# Nanobody substitutions against ribosomal silencing factor RsfS

The binding site on RsfS from Spirochaetota mixes aromatic and aliphatic side chains with charged ones, many of them on loops. A binder has to cover the hydrophobic patches without burying charges that lack a partner. All structures and outcomes here come from a predictive model, and real binding may differ.

Target sequence: MEKTVSLRDAAVQLGKLVQDHKGVDVVVLDVTGRNSWADYFVIATVTSGAHSRGLQKNIYEQLKALDLEIHPARRKLPDGDEWTLIDLGPVIVHLMTPMARGFYDLEKLWFGAPNLLAE

Starting nanobody: QVQLQESGGGLVQAGGSLRLSCAASGTIFSNLSMGWYRQAPGKERELVAGIRPDGITFYADSVKSRFTISRDNAKNTVYLQMNSLKPEDTAVYYCAALLYDGEMNFYWGQGTQVTVSS

The two are predicted to dock like this:
């Protein structure tokens, strides 16, 4: 019998993992029903491209435990290290420099969405 | 369908100035975050400057104080004023937009060449 991690719990655990690996201002937004392609966004600020790539490695190592898979990106983003999107199907991870985080302001797109890391 | 058209590129001597323009169509312009990216030969495309719908601006360190981004909502246009140009600024400059519609759609222009001669 297979042990199932809920998508909500997987997204929260990813958010906590990113916090544990020094991601800054980490949020986990429940965007279920607020767009046509994703249910949860994990958004964090990174300090460098190397930090971003290290976080990505840590996320990849945990995917099987979270019952998640990498998918081809369904949104075409700018090249470079300013904004990395990891498409995990219903869960999307956004790793952004401070400049990109402020400029793109993704939280504004989903105003009113619950942040699952807020107590 | 958002469409972006850049103009204003060209050849300029070091120390000179250029003003790039990007006209947007196909949506409500006031719902777009607009930015300029550049790509030099052999390098990755980098974010140079951005301006949100509320007018707040962002700049890469390499261009801060030399470049100014602005928007004219009445003309559906974003501008990049580039002063004190250096040979290192030589690149194709792309206008880009993020539409705030909940779907996270990102749009690109076709690019305009800026060449700064020493």
């Amino acid at each position: 019998m297979e042990k199932t991690v809920s998508l909500r719990d997987a997204a929260v655990q990813l958010g906590k993992l990113v916090q544990d690996h020094k991601g800054v201002d980490v949020v986990v937004l429940d965007v279920t029903g607020r767009n046509s392609w994703a249910d949860y966004f994990v958004i964090a600020t990174v300090t460098s491209g190397a930090h971003s790539r290290g976080l990505q490695k840590n996320i990849y190592e945990q995917l099987k435990a979270l019952d998640l898979e990498i998918h081809p990106a369904r949104r075409k983003l700018p090249d470079g290290d300013e904004w990395t999107l990891i498409d995990l199907g219903p869960v999307i991870v956004h790793l952004m420099t401070p400049m990109a985080r402020g400029f793109y302001d993704l939280e504004k797109l989903w105003f009113g969405a619950p942040n699952l890391l807020a107590e | 369908q958002v469409q972006l058209q850049e103009s204003g590129g060209g050849l300029v001597q070091a120390g000179g100035s250029l003003r790039l323009s990007c006209a947007a169509s196909g949506t409500i312009f006031s719902n777009l975050s607009m930015g300029w990216y550049r790509q030099a030969p052999g390098k990755e495309r980098e974010l140079v400057a951005g301006i949100r719908p509320d007018g707040i601006t962002f700049y890469a360190d390499s261009v801060k104080s030399r470049f100014t981004i602005s928007r004219d909502n009445a003309k559906n246009t974003v501008y990049l004023q580039m002063n004190s140009l250096k040979p290192e600024d030589t690149a194709v400059y792309y206008c880009a937009a993020l539409l705030y519609d909940g779907e996270m759609n990102f749009y690109w222009g076709q690019g305009t060449q800026v060449t700064v001669s020493s």

Numbering runs sequentially along each chain, with no antibody scheme. Each design is compared with the parent sequence, the best so far, and substitutions carry forward only where stated.

## p.Arg52Tyr

The p.Arg52Tyr variant, built from the starting sequence, is predicted to be a far weaker binder. In CDR2, Arg52 forms a salt bridge with target Asp105, hydrogen-bonds to the Gly102 backbone and lies against Phe103. Tyrosine cannot supply that charge, which may be why the variant has no reliable placement.

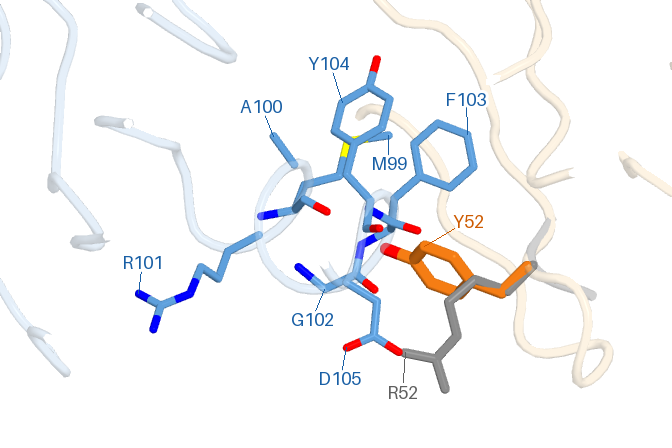
The p.Arg52Tyr variant laid onto the parent's pose near target Gly102, Phe103 and Asp105, with the old side chain gray, the new one orange and target residues blue. Dashes in these pictures mark polar contacts in a single prediction; only those that persist from model to model count as bonds in the text.

## p.Gly50Lys

Swapping in p.Gly50Lys is expected to weaken binding greatly. Gly50 in CDR2 only grazes target Phe103, and with lysine the model cannot settle on a complex. A long, charged side chain probably has no room here.

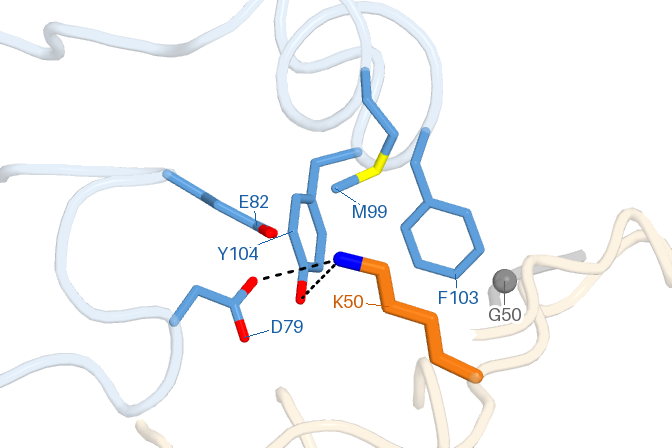
Position of p.Gly50Lys near target Met99, Phe103 and Tyr104.

## p.Met34Asp/p.Pro53Glu

Compared with the parent sequence, p.Met34Asp/p.Pro53Glu shows a large predicted loss of affinity. Met34 in CDR1 brushes target Phe103, while Pro53 in CDR2 makes no steady contact. No dependable pose remains. Position 34 usually faces a nanobody's core, where a charge is costly, but the two effects cannot be separated.

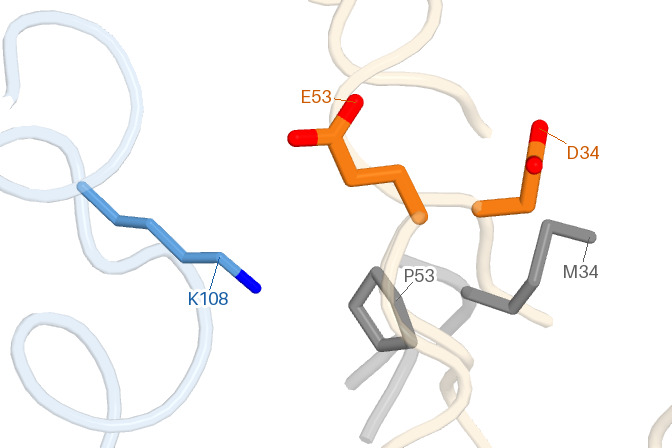
The p.Met34Asp/p.Pro53Glu pair with target Lys108.

## p.Tyr59Ser/p.Glu103Pro

With p.Tyr59Ser/p.Glu103Pro, the binder is modelled to bind much less readily. Tyr59 in CDR2 hardly reaches target Met99, whereas Glu103 in CDR3 pairs with target Arg75 and hydrogen-bonds to Ser36. The variant's placement is uncertain. Proline removes the charge and constrains the loop, a plausible cause, though serine may contribute.

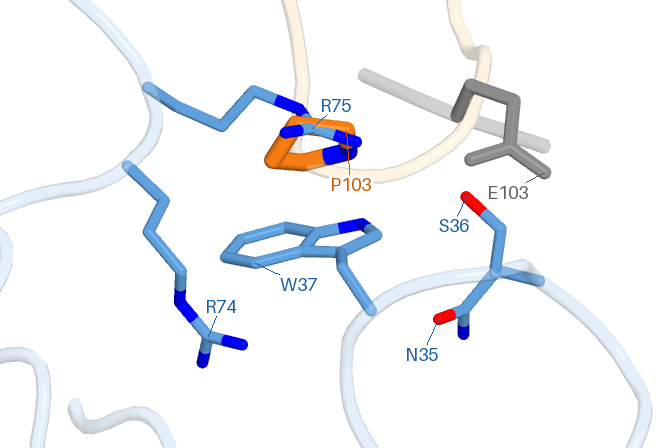
The p.Glu103Pro substitution laid onto the parent's pose beside target Asn35, Ser36 and Arg75.

## p.Tyr59Met

The p.Tyr59Met variant is predicted to be neither stronger nor weaker than its parent. Methionine, like tyrosine, only skims target Met99, suggesting that this position contributes little directly.

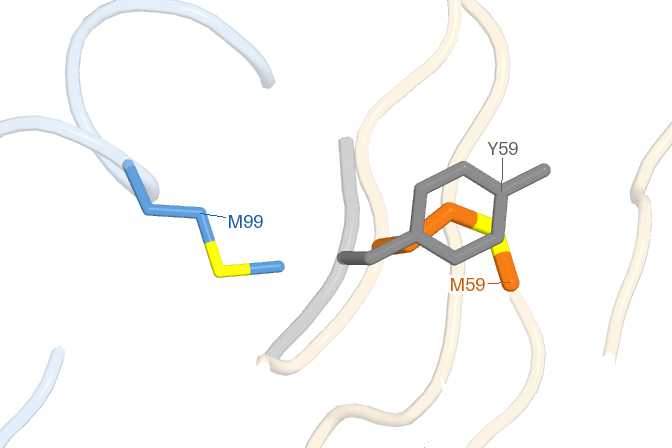
Close-up of p.Tyr59Met with target Met99.

## p.Leu98Phe

Swapping in p.Leu98Phe is expected to make a stronger binder. Both side chains at this CDR3 position rest on target Tyr104, and an aromatic ring may fit it better. Elsewhere, binder Glu44 gains contact with target Gly80 and binder Arg52 packs against Asp105, while binder Tyr100 and Glu103 lose hydrogen bonds to the target backbone. This design becomes the parent sequence.

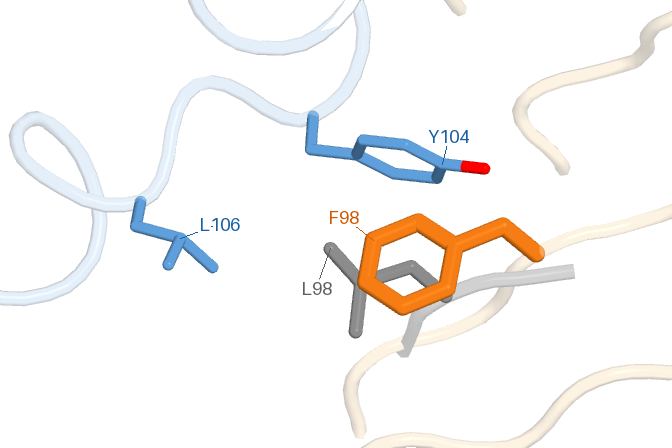
Close-up of p.Leu98Phe with target Tyr104 and Leu106.

## p.Arg52Ala/p.Phe98Tyr

Relative to the new parent, p.Arg52Ala/p.Phe98Tyr shows a predicted loss of affinity. The binder docks differently. Ala52 lacks arginine's links to target Gly102, Phe103 and Asp105. Residue 98 leaves target Tyr104 to lie among Trp37, Phe41, Leu106 and Trp110, hydrogen-bonding to His94. Either the lost charge or the added hydroxyl could drive the shift.

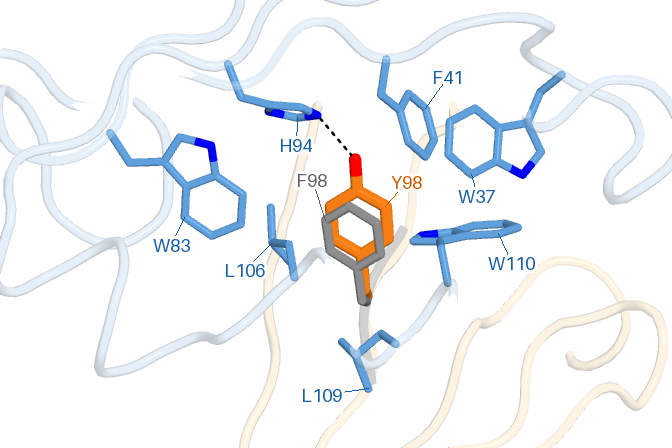
The p.Phe98Tyr substitution, with the old binder laid onto the new pose, among target Trp37, Phe41, His94 and Trp110.

## p.Phe58Leu

Carrying p.Phe58Leu, the binder is modelled to bind about as before. Leucine in CDR2 covers the same target helix residues as phenylalanine (Met99, Gly102 and Phe103), so a ring seems unnecessary. Binder Asp54 gains a salt bridge to target Lys108, but the parent stays unchanged.

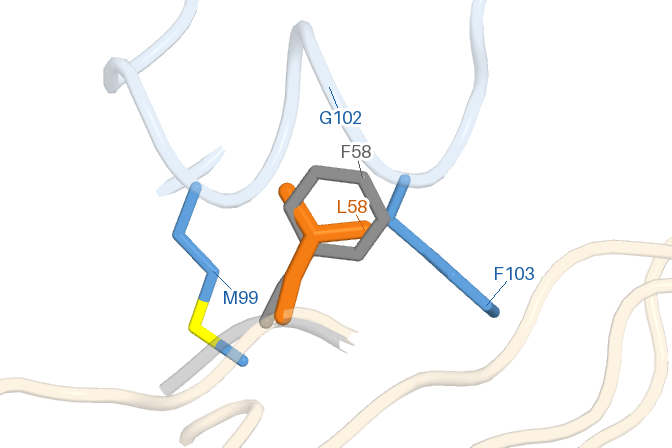
Close-up of p.Phe58Leu against target Met99, Gly102 and Phe103.

## p.Met104Phe

The p.Met104Phe variant is the stronger predicted binder. In the parent's CDR3, Met104 contacts target Arg75 and Trp83. Phenylalanine keeps these and reaches Trp37, His94, Leu106 and Trp110, while binder Phe98 also meets target Trp83. A broad, rigid ring probably fills this aromatic pocket better than a flexible chain. This design becomes the parent sequence.

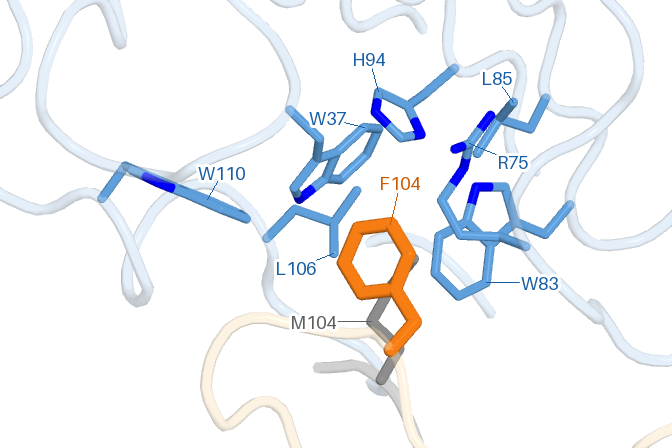
The p.Met104Phe substitution among target Trp37, Trp83, His94, Leu106 and Trp110.

## p.Gly50Thr

Swapping in p.Gly50Thr is expected to leave a much weaker binder. Gly50 lies just within reach of target Met99 and Phe103, and threonine yields no trustworthy complex. As this small, neutral residue fares like lysine, crowding is a likelier explanation than charge.

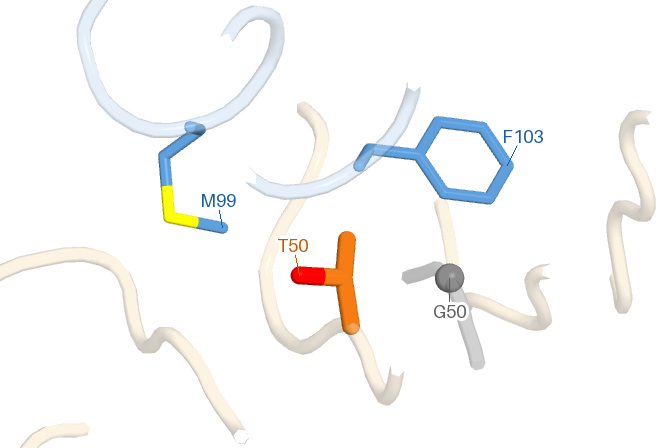
Position of p.Gly50Thr beside target Met99 and Phe103.

## p.Phe106Ile

Against the parent sequence, p.Phe106Ile shows a steep predicted drop in affinity. Phe106 in CDR3 spans target Leu77, Pro78, Trp83 and Tyr104, and with isoleucine the pose is unresolved. Hydrophobicity alone seems insufficient: the patch probably needs the reach and flat face of a ring.

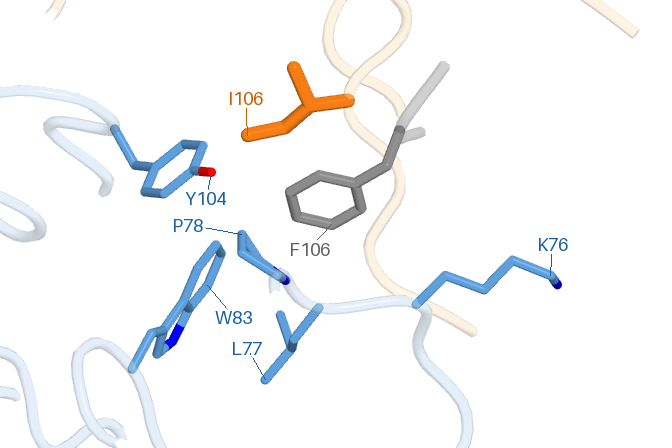
The p.Phe106Ile substitution near target Leu77, Pro78, Trp83 and Tyr104.

## p.Ser33Ile

With p.Ser33Ile, the binder is predicted to bind far less readily. Ser33 in CDR1 sits against target Phe103, and the variant cannot be placed reliably. Although isoleucine suits an aromatic neighbour chemically, its branched bulk may not fit.

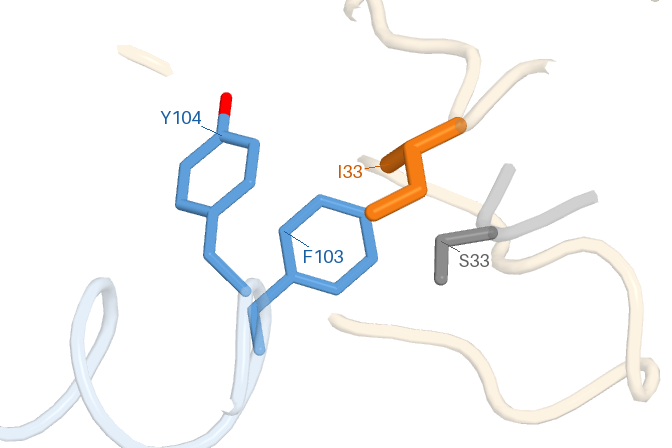
Close-up of p.Ser33Ile with target Phe103 and Tyr104.

## p.Ile51Leu/p.Phe58Leu

The p.Ile51Leu/p.Phe58Leu variant is modelled as a stronger binder than its parent. In CDR2, residue 51 still only grazes target Phe103, and residue 58 still covers Met99, Gly102 and Phe103. Binder Tyr37 loses target Pro78, binder Leu47 loses Glu82, and binder Asp54 nears the like-charged Asp105, so contacts do not explain the gain. Leu58 alone was neutral in an earlier parent, but Leu51 is untested alone. The pair enters the parent sequence together.

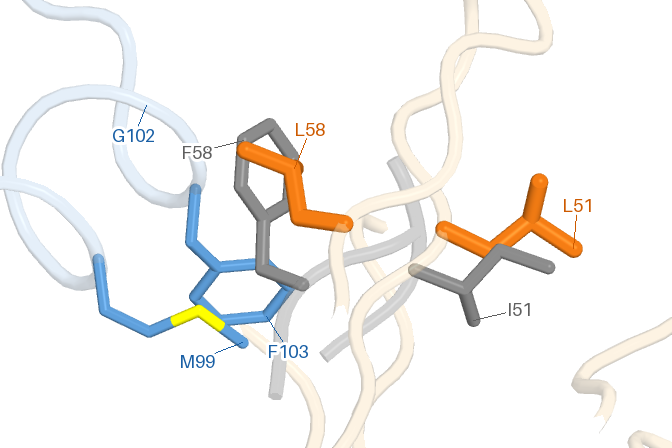
The p.Ile51Leu/p.Phe58Leu pair near target Met99, Gly102 and Phe103.

## p.Leu58Phe/p.Glu103Tyr

Swapping in p.Leu58Phe/p.Glu103Tyr is expected to weaken binding sharply. Phe58 keeps leucine's contacts. Tyr103 hydrogen-bonds to target Ser36 and lies against Trp37 and Arg75, but gives up glutamate's salt bridge to Arg75. Since both residues at 58 were tolerated earlier, the missing charge is the likelier cause.

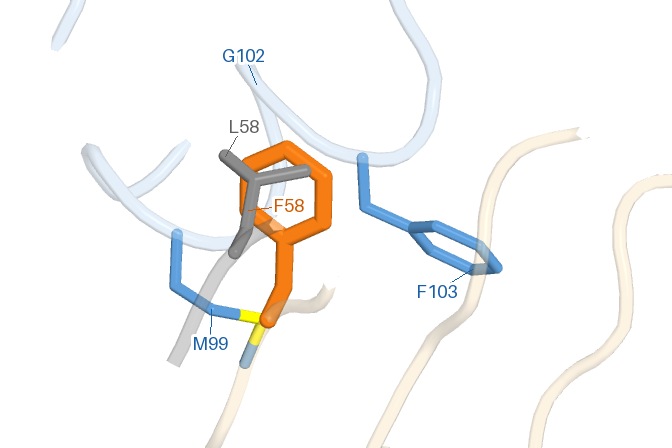
Close-up of p.Leu58Phe against target Met99, Gly102 and Phe103.

## p.Asp54Gln/p.Tyr100Phe

Compared with the parent sequence, p.Asp54Gln/p.Tyr100Phe shows a large computed loss of affinity. In CDR2, Gln54 avoids the like charge of target Asp105 but forfeits the salt bridge to Lys108. In CDR3, Phe100 still rests on target Leu109 and Trp110 but lacks tyrosine's hydrogen bond to Trp37. Either polar loss could be responsible.

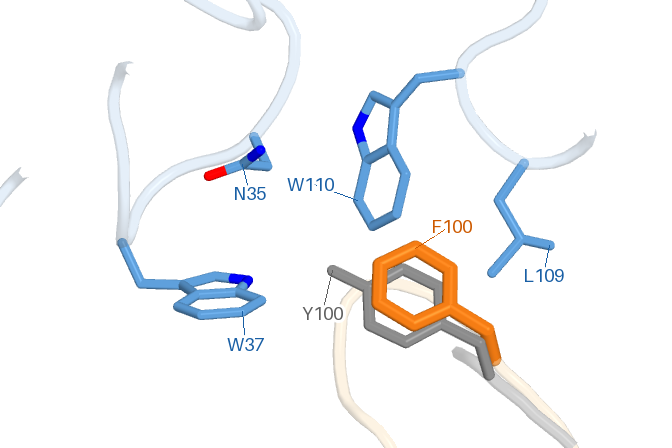
The p.Tyr100Phe substitution near target Trp37, Leu109 and Trp110.

## p.Glu103Tyr

Carrying p.Glu103Tyr alone, the binder is predicted to bind much less readily. Glutamate's pairing with target Arg75 is no longer possible, and no credible pose emerges. This substitution is therefore enough for a large loss without any change at 58.

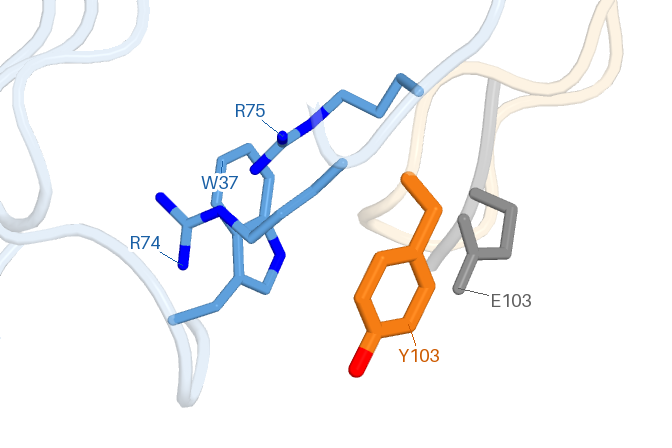
Close-up of p.Glu103Tyr with target Trp37, Arg74 and Arg75.

## p.Leu58Val/p.Glu103Asp

The p.Leu58Val/p.Glu103Asp variant is modelled as a far weaker binder. Val58 keeps target Met99 and Phe103 but loses Gly102, while Asp103 retains the packing and salt bridge with target Arg75. Binder Tyr100 loses target Trp110, and binder Phe106 loses Leu77. Both new side chains are shorter, and either might disturb the fit.

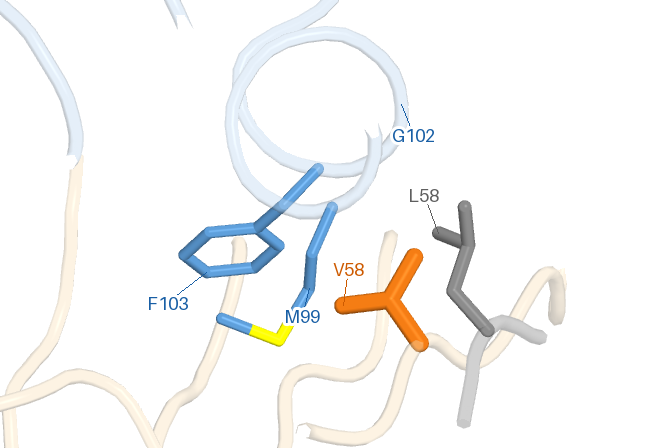
Close-up of p.Leu58Val against target Met99, Gly102 and Phe103.

## p.Glu103Asp

Swapping in p.Glu103Asp alone is expected to leave a much weaker binder. The salt bridge to target Arg75 survives, but packing against it goes, and binder Tyr100 again loses target Trp110. New contacts, including binder Phe104 with target Leu85, do not compensate. Charge seems insufficient: glutamate's extra methylene may let the pair form without displacing CDR3.

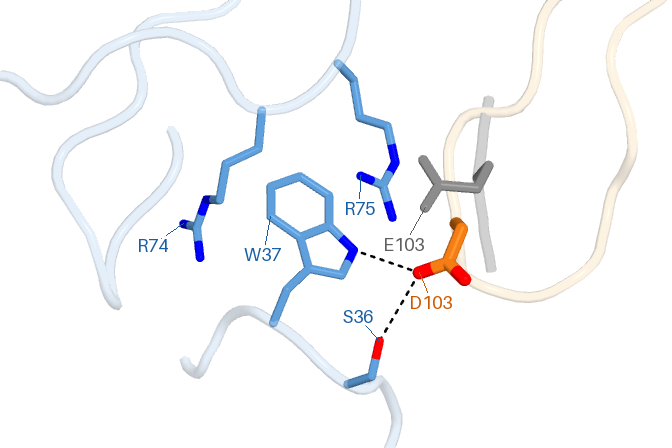
Close-up of p.Glu103Asp with target Ser36, Trp37 and Arg75.

## The resulting design

The best design carries p.Ile51Leu/p.Phe58Leu/p.Leu98Phe/p.Met104Phe. It is predicted to bind far better than the starting nanobody, with a confidently modelled interface.

Final sequence: QVQLQESGGGLVQAGGSLRLSCAASGTIFSNLSMGWYRQAPGKERELVAGLRPDGITLYADSVKSRFTISRDNAKNTVYLQMNSLKPEDTAVYYCAAFLYDGEFNFYWGQGTQVTVSS

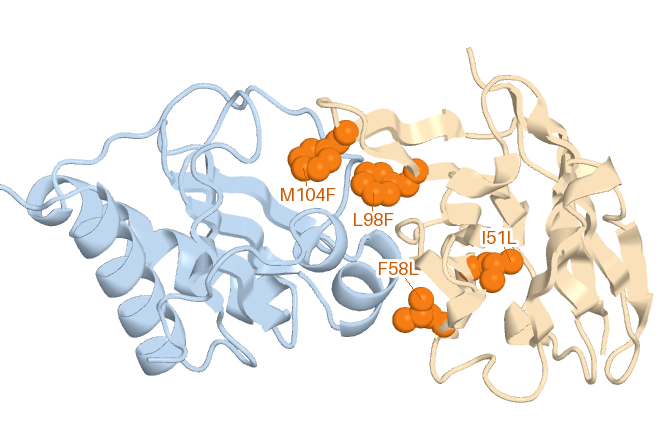
The whole final complex, with the target pale blue, the binder pale orange and side chains that differ from the start as orange spheres.

## What the target wants from a binder

The predictions favor aromatic rings in CDR3: Phe104 in the target pocket around Trp37, Trp83 and Trp110, Phe98 against Tyr104 and Trp83, and Phe106 across Leu77 and Pro78. Over the target helix, position 58 takes leucine or phenylalanine, with Leu51/Leu58 the best combination seen.

They also favor keeping binder Arg52 opposite target Asp105 and binder Glu103 opposite target Arg75, where length appears to matter as well as charge. Binder Asp54 and Tyr100 are best retained, though they were only changed together.

The changes to avoid, by these predictions, are added bulk at binder Gly50 and Ser33 beside target Phe103, isoleucine in place of the ring at 106, and the acidic pair at 34 and 53.